Nanobody variants against a Bacillota nucleotidyltransferase

The site on this Bacillota nucleotidyltransferase is a helical surface where leucines and aromatic rings lie among charged and polar side chains. A binder has to cover the greasy parts while leaving the polar groups with either a partner or access to water. Every structure and binding effect described here is computed, not measured.

Target sequence: MNQLIQETQETFFSYLFRVKDGCVTIAEKLRKDNVGEALQLLAQFVEGASWLLQVVHLMQKNGFAFSVSMEGLNEYLYEINEGLEIQDYVLVADLFEYEIAPFIDNMIEGQFVQCNDVEGN

Starting nanobody: QLQLVESGGGLVQPGGSLRLSCEASGFTISTTSMYWYRQAPGKQRELVALILSDGFTDYADSVKGRFTISRDNAKNTVYLQMNSLRPEDTAIYYCAKLNDFDSDDIFYWGKGTPVTVSS

Structure prediction before any mutation:
Amino acid sequence: MNQLIQETQETFFSYLFRVKDGCVTIAEKLRKDNVGEALQLLAQFVEGASWLLQVVHLMQKNGFAFSVSMEGLNEYLYEINEGLEIQDYVLVADLFEYEIAPFIDNMIEGQFVQCNDVEGN
Amino acid sequence: QLQLVESGGGLVQPGGSLRLSCEASGFTISTTSMYWYRQAPGKQRELVALILSDGFTDYADSVKGRFTISRDNAKNTVYLQMNSLRPEDTAIYYCAKLNDFDSDDIFYWGKGTPVTVSS
């Protein structure tokens, strides 16, 4: 149990560096009008974001809270979908470069904190 | 309905190779993180390799360069290619997936497939 939790948390942080690189690459591809490649990477980002959310949720159920609120990530996923529906790729590139990438940087600096001292939590 | 079935284990001499398979049913591996763990007698289960839906892979230091995780989405199957096997690789190998939001456990586990590396 404890080793499984520790290993999952280590994978979470290792993966965040890949997610950060992905954000930068998506923005660059969109700005250079390489939309097809950008959309392929963006689909991967959505799947990766879902995995990050799932890990944070499962860690909470196992008594570990992540120090960064994941509500922002859900909001970004919604905003990405809205921008794609109207094909506003400049908006989506700006979102990745100026909002999502800094959010991922905050997650990289975050930590999982054991929640065994809070009654009822 | 959810199932993970490992196969391909067996007896092999040091330096040999084996390929393990993990066939999934009840979910689609292309959108799921998949893991290989192993457990030697009297030891805790330890991570061997993982593959995420976007193709990210990672390995335990003890197996880097010798083992390769891969998947075939059309067959809904994850593989572990094990080369240059050593006696310390002797273990039961388990396939696993990260559980969904509703589960209390972090992983869903297969039944395991035994691997013995012996001279």
């Amino acid at each position: 149990m404890n080793q499984l939790i520790q290993e999952t948390q280590e994978t979470f942080f290792s993966y965040l560096f890949r997610v950060k690189d992905g954000c930068v690459t998506i923005a660059e591809k969109l700005r250079k009008d390489n939309v097809g490649e950008a959309l392929q990477l963006l689909a991967q980002f959505v799947e990766g974001a879902s995995w990050l959310l799932q890990v944070v949720h499962l860690m909470q159920k196992n008594g570990f809270a992540f120090s960064v609120s994941m509500e922002g990530l859900n909001e970004y996923l919604y905003e990405i979908n809205e921008g794609l529906e109207i094909q506003d790729y400049v908006l989506v590139a700006d979102l990745f470069e100026y909002e999502i990438a800094p959010f991922i940087d905050n997650m990289i600096e975050g930590q999982f904190v054991q929640c065994n001292d809070v009654e009822g939590n | 309905q959810l199932q993970l079935v490992e196969s391909g284990g067996g007896l092999v001499q040091p330096g040999g190779s084996l390929r393990l398979s993990c066939e999934a049913s009840g979910f689609t591996i292309s959108t799921t993180s998949m893991y290989w763990y192993r457990q030697a007698p009297g030891k805790q289960r330890e991570l061997v390799a993982l593959i995420l839906s976007d193709g990210f892979t990672d390995y335990a230091d003890s197996v880097k360069g010798r083992f390769t995780i891969s998947r075939d989405n059309a067959k809904n199957t994850v593989y572990l290619q094990m080369n240059s096997l050593r006696p310390e690789d002797t273990a039961i190998y388990y396939c696993a997936k990260l559980n969904d939001f509703d589960s209390d456990d972090i992983f869903y586990w297969g039944k395991g497939t035994p691997v013995t590396v012996s001279s």

Residues are numbered sequentially along each chain, not by an antibody scheme. Each step makes one or more swaps in the current lead, the best design so far, and is compared with it.

Step 1 pairs S33→H in CDR1 with N99→P in CDR3. In the prediction, the double mutant looks like a setback. In the lead, S33 hydrogen bonds to target W51 and the backbone of N99 hydrogen bonds to target Q54. The variant cannot be placed on the target with confidence. Histidine may crowd the tryptophan, and proline restricts the backbone and removes its amide hydrogen, but the two effects cannot be separated here.

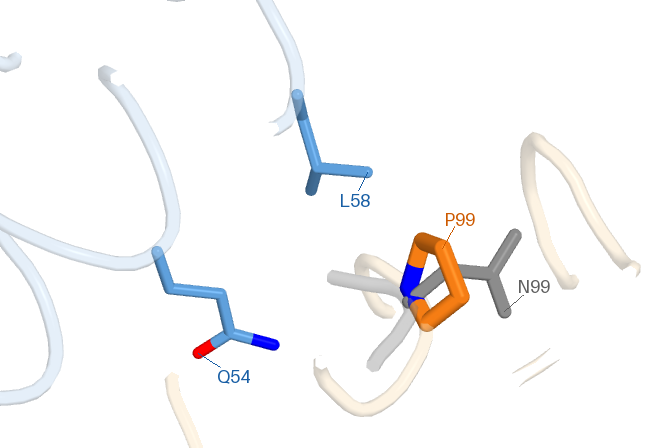
N99→P near target Q54 and L58, with the variant laid onto the earlier pose, the old side chain gray, the new one orange and target residues blue. These views use one predicted model apiece and draw its polar contacts as dashes; some don't hold up in repeat predictions, and the text doesn't count them.

Step 2 makes N99→G alone, and this variant loses predicted affinity. No reliable bound arrangement emerges. Glycine could in principle keep the backbone hydrogen bond to target Q54, so the contacts do not explain the loss in this background.

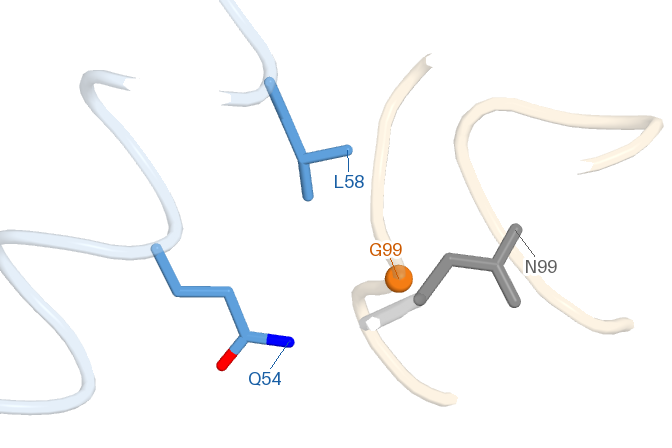
N99→G near target Q54 and L58, with the variant laid onto the earlier pose.

Step 3 tries I106→H in CDR3. According to the prediction, the variant binds far worse than the current lead. The isoleucine rests against target I5 and N62, whereas the histidine variant has no dependable placement. A polar ring is probably a poor substitute for an aliphatic side chain on this largely hydrophobic patch.

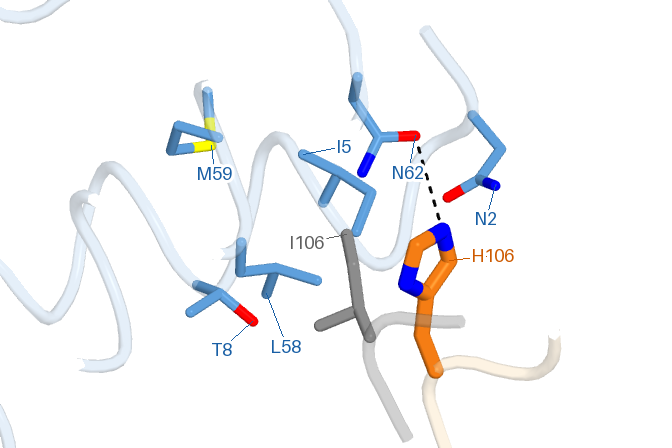
I106→H among target N2, I5, T8, L58, M59 and N62.

Step 4 combines S33→F with F56→E in CDR2, and the pair weakens predicted affinity. The modelled complex is too uncertain to read. Phenylalanine cannot make the serine's hydrogen bond to target W51, and glutamate removes a ring that lies against target S14, Y15 and R18. Either could be responsible, and an added charge near the arginine does not appear to compensate.

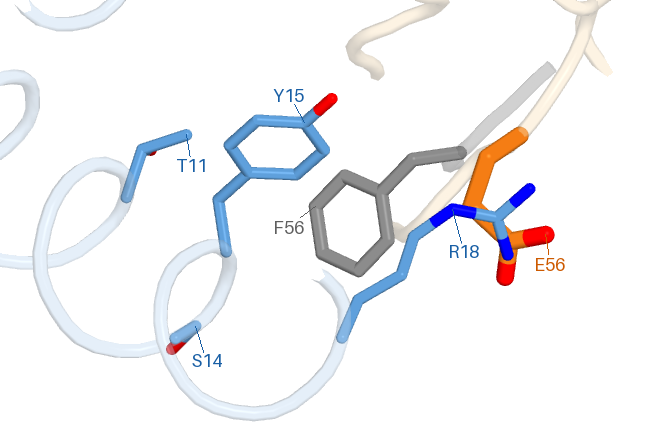
F56→E near target T11, S14, Y15 and R18, with the variant laid onto the earlier pose.

Step 5 introduces L52→M in CDR2, which produces a large gain in computed binding. Methionine touches the same target residues as leucine, Y15 and W51, and binder T31 now also meets target E47. The likely advantage is fit: an unbranched, flexible chain with a polarizable sulfur can settle against aromatic rings in ways a forked leucine cannot. This variant becomes the current lead.

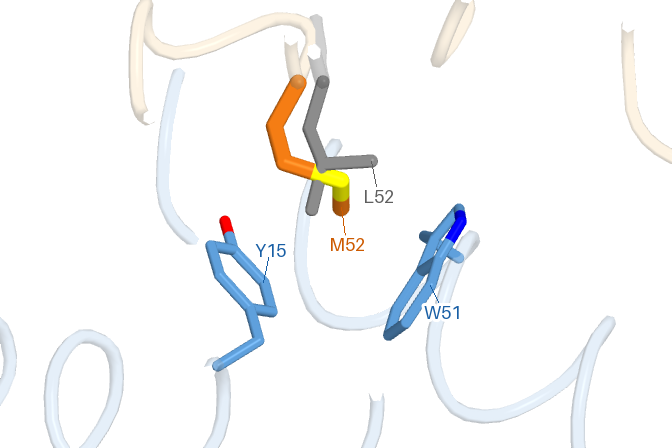
L52→M beside target Y15 and W51.

Step 6 makes D54→E in CDR2, and the mutant looks like a step backward in the model. The aspartate hydrogen bonds to target Y15, forms a salt bridge with R18 and lies against Q44. Glutamate keeps these, but gives up the backbone hydrogen bond and the packing with target R18. Binder S33 also loses its bond to target W51, and binder F56 its contact with target Y15. With the charge unchanged, the extra methylene seems to push the loop out of register.

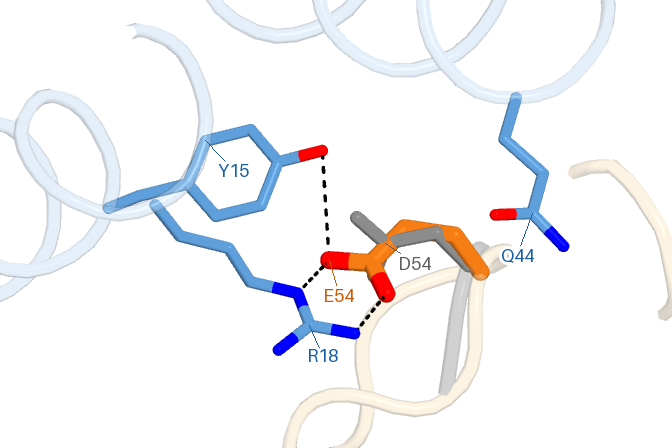
D54→E with target Y15, R18 and Q44.

Step 7 tries I106→L, and the variant roughly keeps its predicted affinity. Where isoleucine meets target I5 and N62, leucine reaches target L4, I5, T8, L58 and M59. The wider reach brings no clear benefit, which suggests that either aliphatic shape serves here. The lead keeps I106.

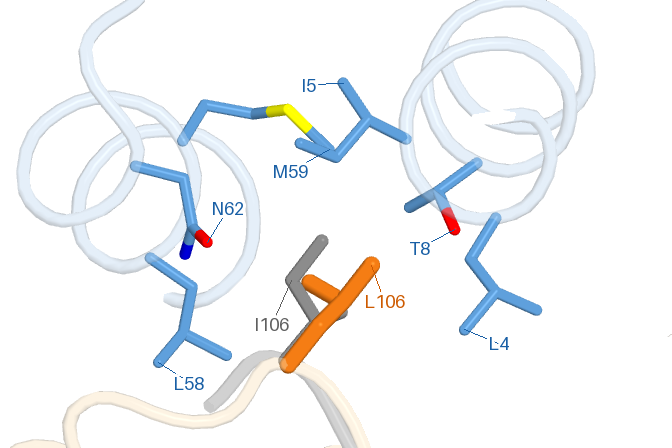
I106→L among target L4, I5, T8, L58, M59 and N62.

Step 8 makes S33→M alone. The variant is predicted to bind far worse than the current lead. It lacks the hydroxyl that bonds to target W51 and finds no convincing position on the target. Every larger residue tried at binder position 33 has been part of a poorer design, and this isolated swap suggests there is little room beside the tryptophan.

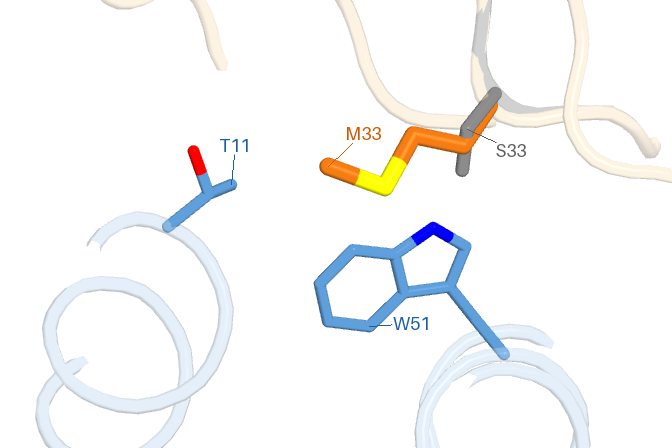
S33→M near target T11 and W51, with the variant laid onto the earlier pose.

Step 9, T31→S in CDR1, weakens modelled affinity for the target. Threonine sits against target E47, while serine only grazes it, and binder D54 stops packing against target R18. The two side chains differ by a methyl group, which probably supplies useful contact with the glutamate.

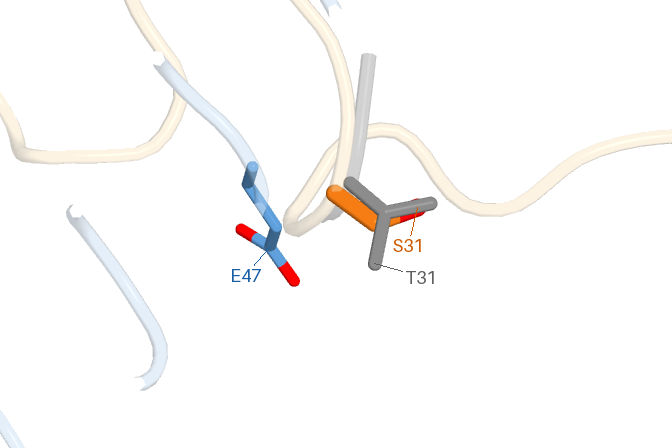
T31→S beside target E47.

Step 10 puts S103→W into CDR3 and produces a large loss in predicted binding. In the lead, the serine only brushes target L58 and K61, and with tryptophan there is no trustworthy complex. Light contact need not mean spare room: the indole may clash with the target or change the shape of the loop.

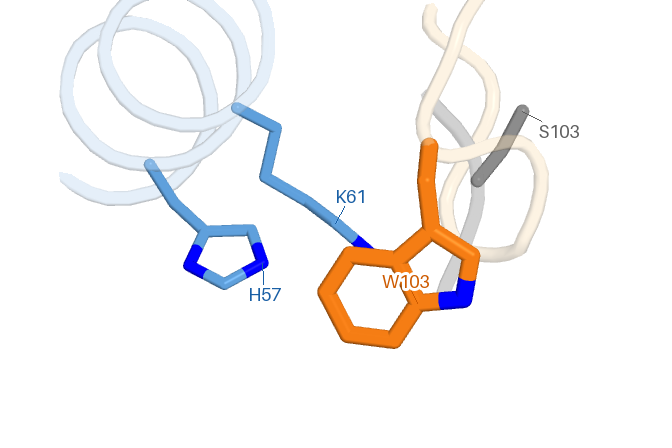
S103→W near target H57 and K61, with the variant laid onto the earlier pose.

Step 11 combines D58→H in CDR2 with I106→L. In the prediction, this mutant looks like an improvement. The aspartate has no steady partner, whereas histidine lies against target T11. Leucine trades the isoleucine's contacts with target I5 and N62 for L4, L58 and M59. Elsewhere, binder F56 gains contact with target S14, and binder D54 loses its packing against target R18. Since I106→L alone is neutral on the same lead, the gain probably depends on the histidine, either by itself or together with the leucine. Both swaps are carried forward.

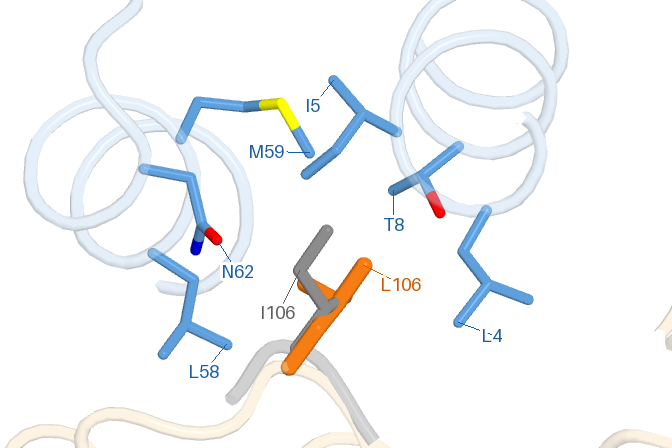
I106→L with target L4, I5, T8, L58, M59 and N62 around it.

Step 12 makes L98→N in CDR3, and the variant suffers a large drop in predicted affinity. The leucine nestles against target W51, Q54 and L58, and the asparagine variant cannot be positioned reliably. The side chains are broadly similar in size, so the likely cost is putting a water-loving amide on a nonpolar surface.

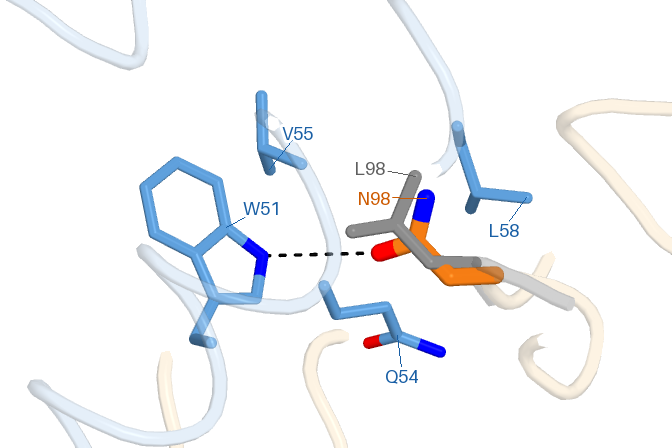
L98→N among target W51, Q54, V55 and L58.

Step 13 tries H58→N. According to the prediction, the variant binds worse than the current lead. Asparagine gives up the histidine's contact with target T11 and merely skims target S14. Binder S53 loses its hydrogen bond to target E47, although binder D54 regains packing against target R18. This suggests that the ring itself is useful, beyond any benefit from removing the original negative charge.

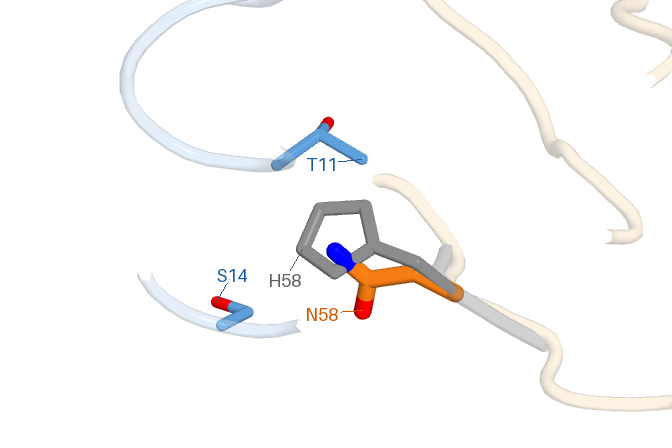
H58→N near target T11 and S14.

Step 14 pairs D54→E with G55→A in CDR2, which sharply weakens computed affinity. The aspartate's network with target Y15, R18 and Q44 disappears, and glutamate makes no lasting contact in its place. Glycine only skirts target R18, and alanine does little more at R18 and Q44. Binder T31 and S53 both let go of target E47. D54→E is already unfavorable on an earlier lead, and alanine may add strain to the turn, but its share is not isolated.

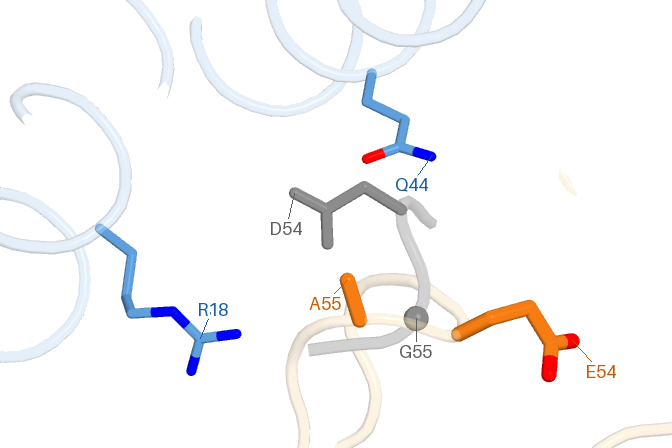
D54→E and G55→A near target R18 and Q44, with the old binder laid onto the new pose.

Step 15 introduces N99→G into the current lead, where it produces a gain in predicted binding. Glycine keeps the backbone hydrogen bond to target Q54. Binder L98 gains contact with target V55, while binder F101 comes away from target L53 and Q54. A freer backbone may let CDR3 reseat itself. The same swap is unfavorable in step 2, before the binder has M52, H58 and L106, so its effect appears to depend on the rest of the interface. This variant becomes the current lead.

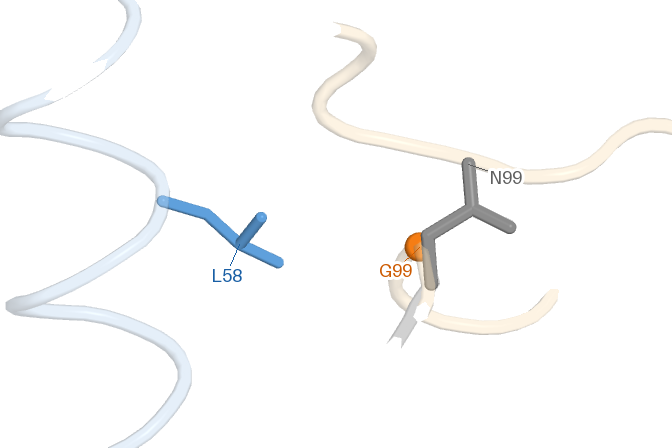
N99→G near target L58.

Step 16 combines G55→K with F101→K in CDR3, and the modelled mutant looks like a step backward. Lysine at binder position 55 finds no stable partner, where glycine lightly touches target R18. Lysine at 101 keeps the backbone hydrogen bond to target H57 but loses the ring's packing against it. That loss, or added positive charge near the target's arginine, could explain the result.

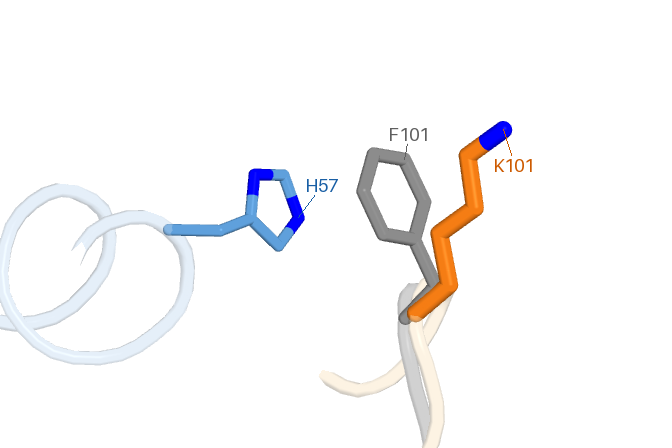
F101→K beside target H57.

Step 17 makes F107→P in CDR3, and the variant loses a great deal of predicted affinity. The phenylalanine only grazes target T8 and proline has no steady contact, so the main changes lie elsewhere. Binder L98 leaves target V55 and L58, and binder L47 loses its backbone hydrogen bond to target E7, which bonds to binder H58 instead. Proline probably distorts the loop, or removes a ring that supports it.

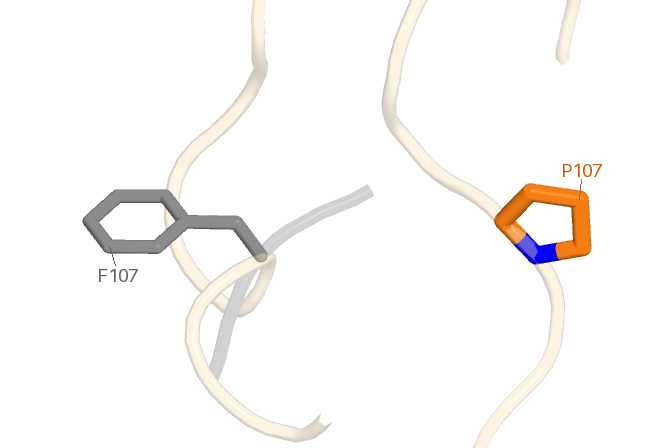
F107→P, with the old binder laid onto the new pose and no target residue close enough to draw.

The best design overall comes from step 15. It carries L52→M, D58→H, N99→G and I106→L, and is predicted to bind far better than the start.

Final nanobody: QLQLVESGGGLVQPGGSLRLSCEASGFTISTTSMYWYRQAPGKQRELVALIMSDGFTHYADSVKGRFTISRDNAKNTVYLQMNSLRPEDTAIYYCAKLGDFDSDDLFYWGKGTPVTVSS

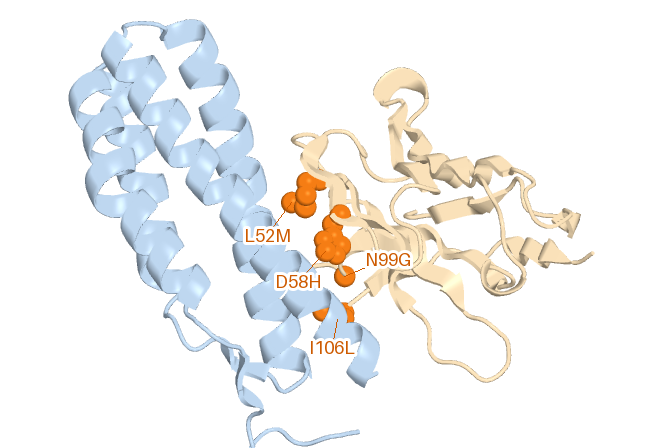
The whole final complex, with the target pale blue, the binder pale orange and side chains that differ from the start as orange spheres.

The predictions favor a binder that covers the target's nonpolar surface with well-fitted hydrophobic side chains. That means methionine at 52 against target Y15 and W51, leucine at 98 against target W51, V55 and L58, and leucine or isoleucine at 106 on the neighboring aliphatic patch. Histidine is preferred at binder position 58, over target T11. Other rings complete the cover in the final model: binder F56 on target S14, Y15 and R18, binder F101 on target H57, and framework Y37 and W109 on target L4.

Among the polar contacts, the predictions favor the short aspartate at binder position 54, facing target Y15 and R18, and threonine at 31, which joins binder S53 at target E47. The final model also has binder Y35 hydrogen bonded to target W51, while the backbone of binder D102 and S103 and the charge of D104 hold target K61. Small residues suit the remaining tested positions: serine at 33 and 103, probably glycine at 55, and glycine at 99 once the other retained swaps are present. The changes to avoid are bulk at 33 or 103, polar side chains at 98 or 106, a longer acid at 54, lysines at 55 and 101 together, and proline at 107.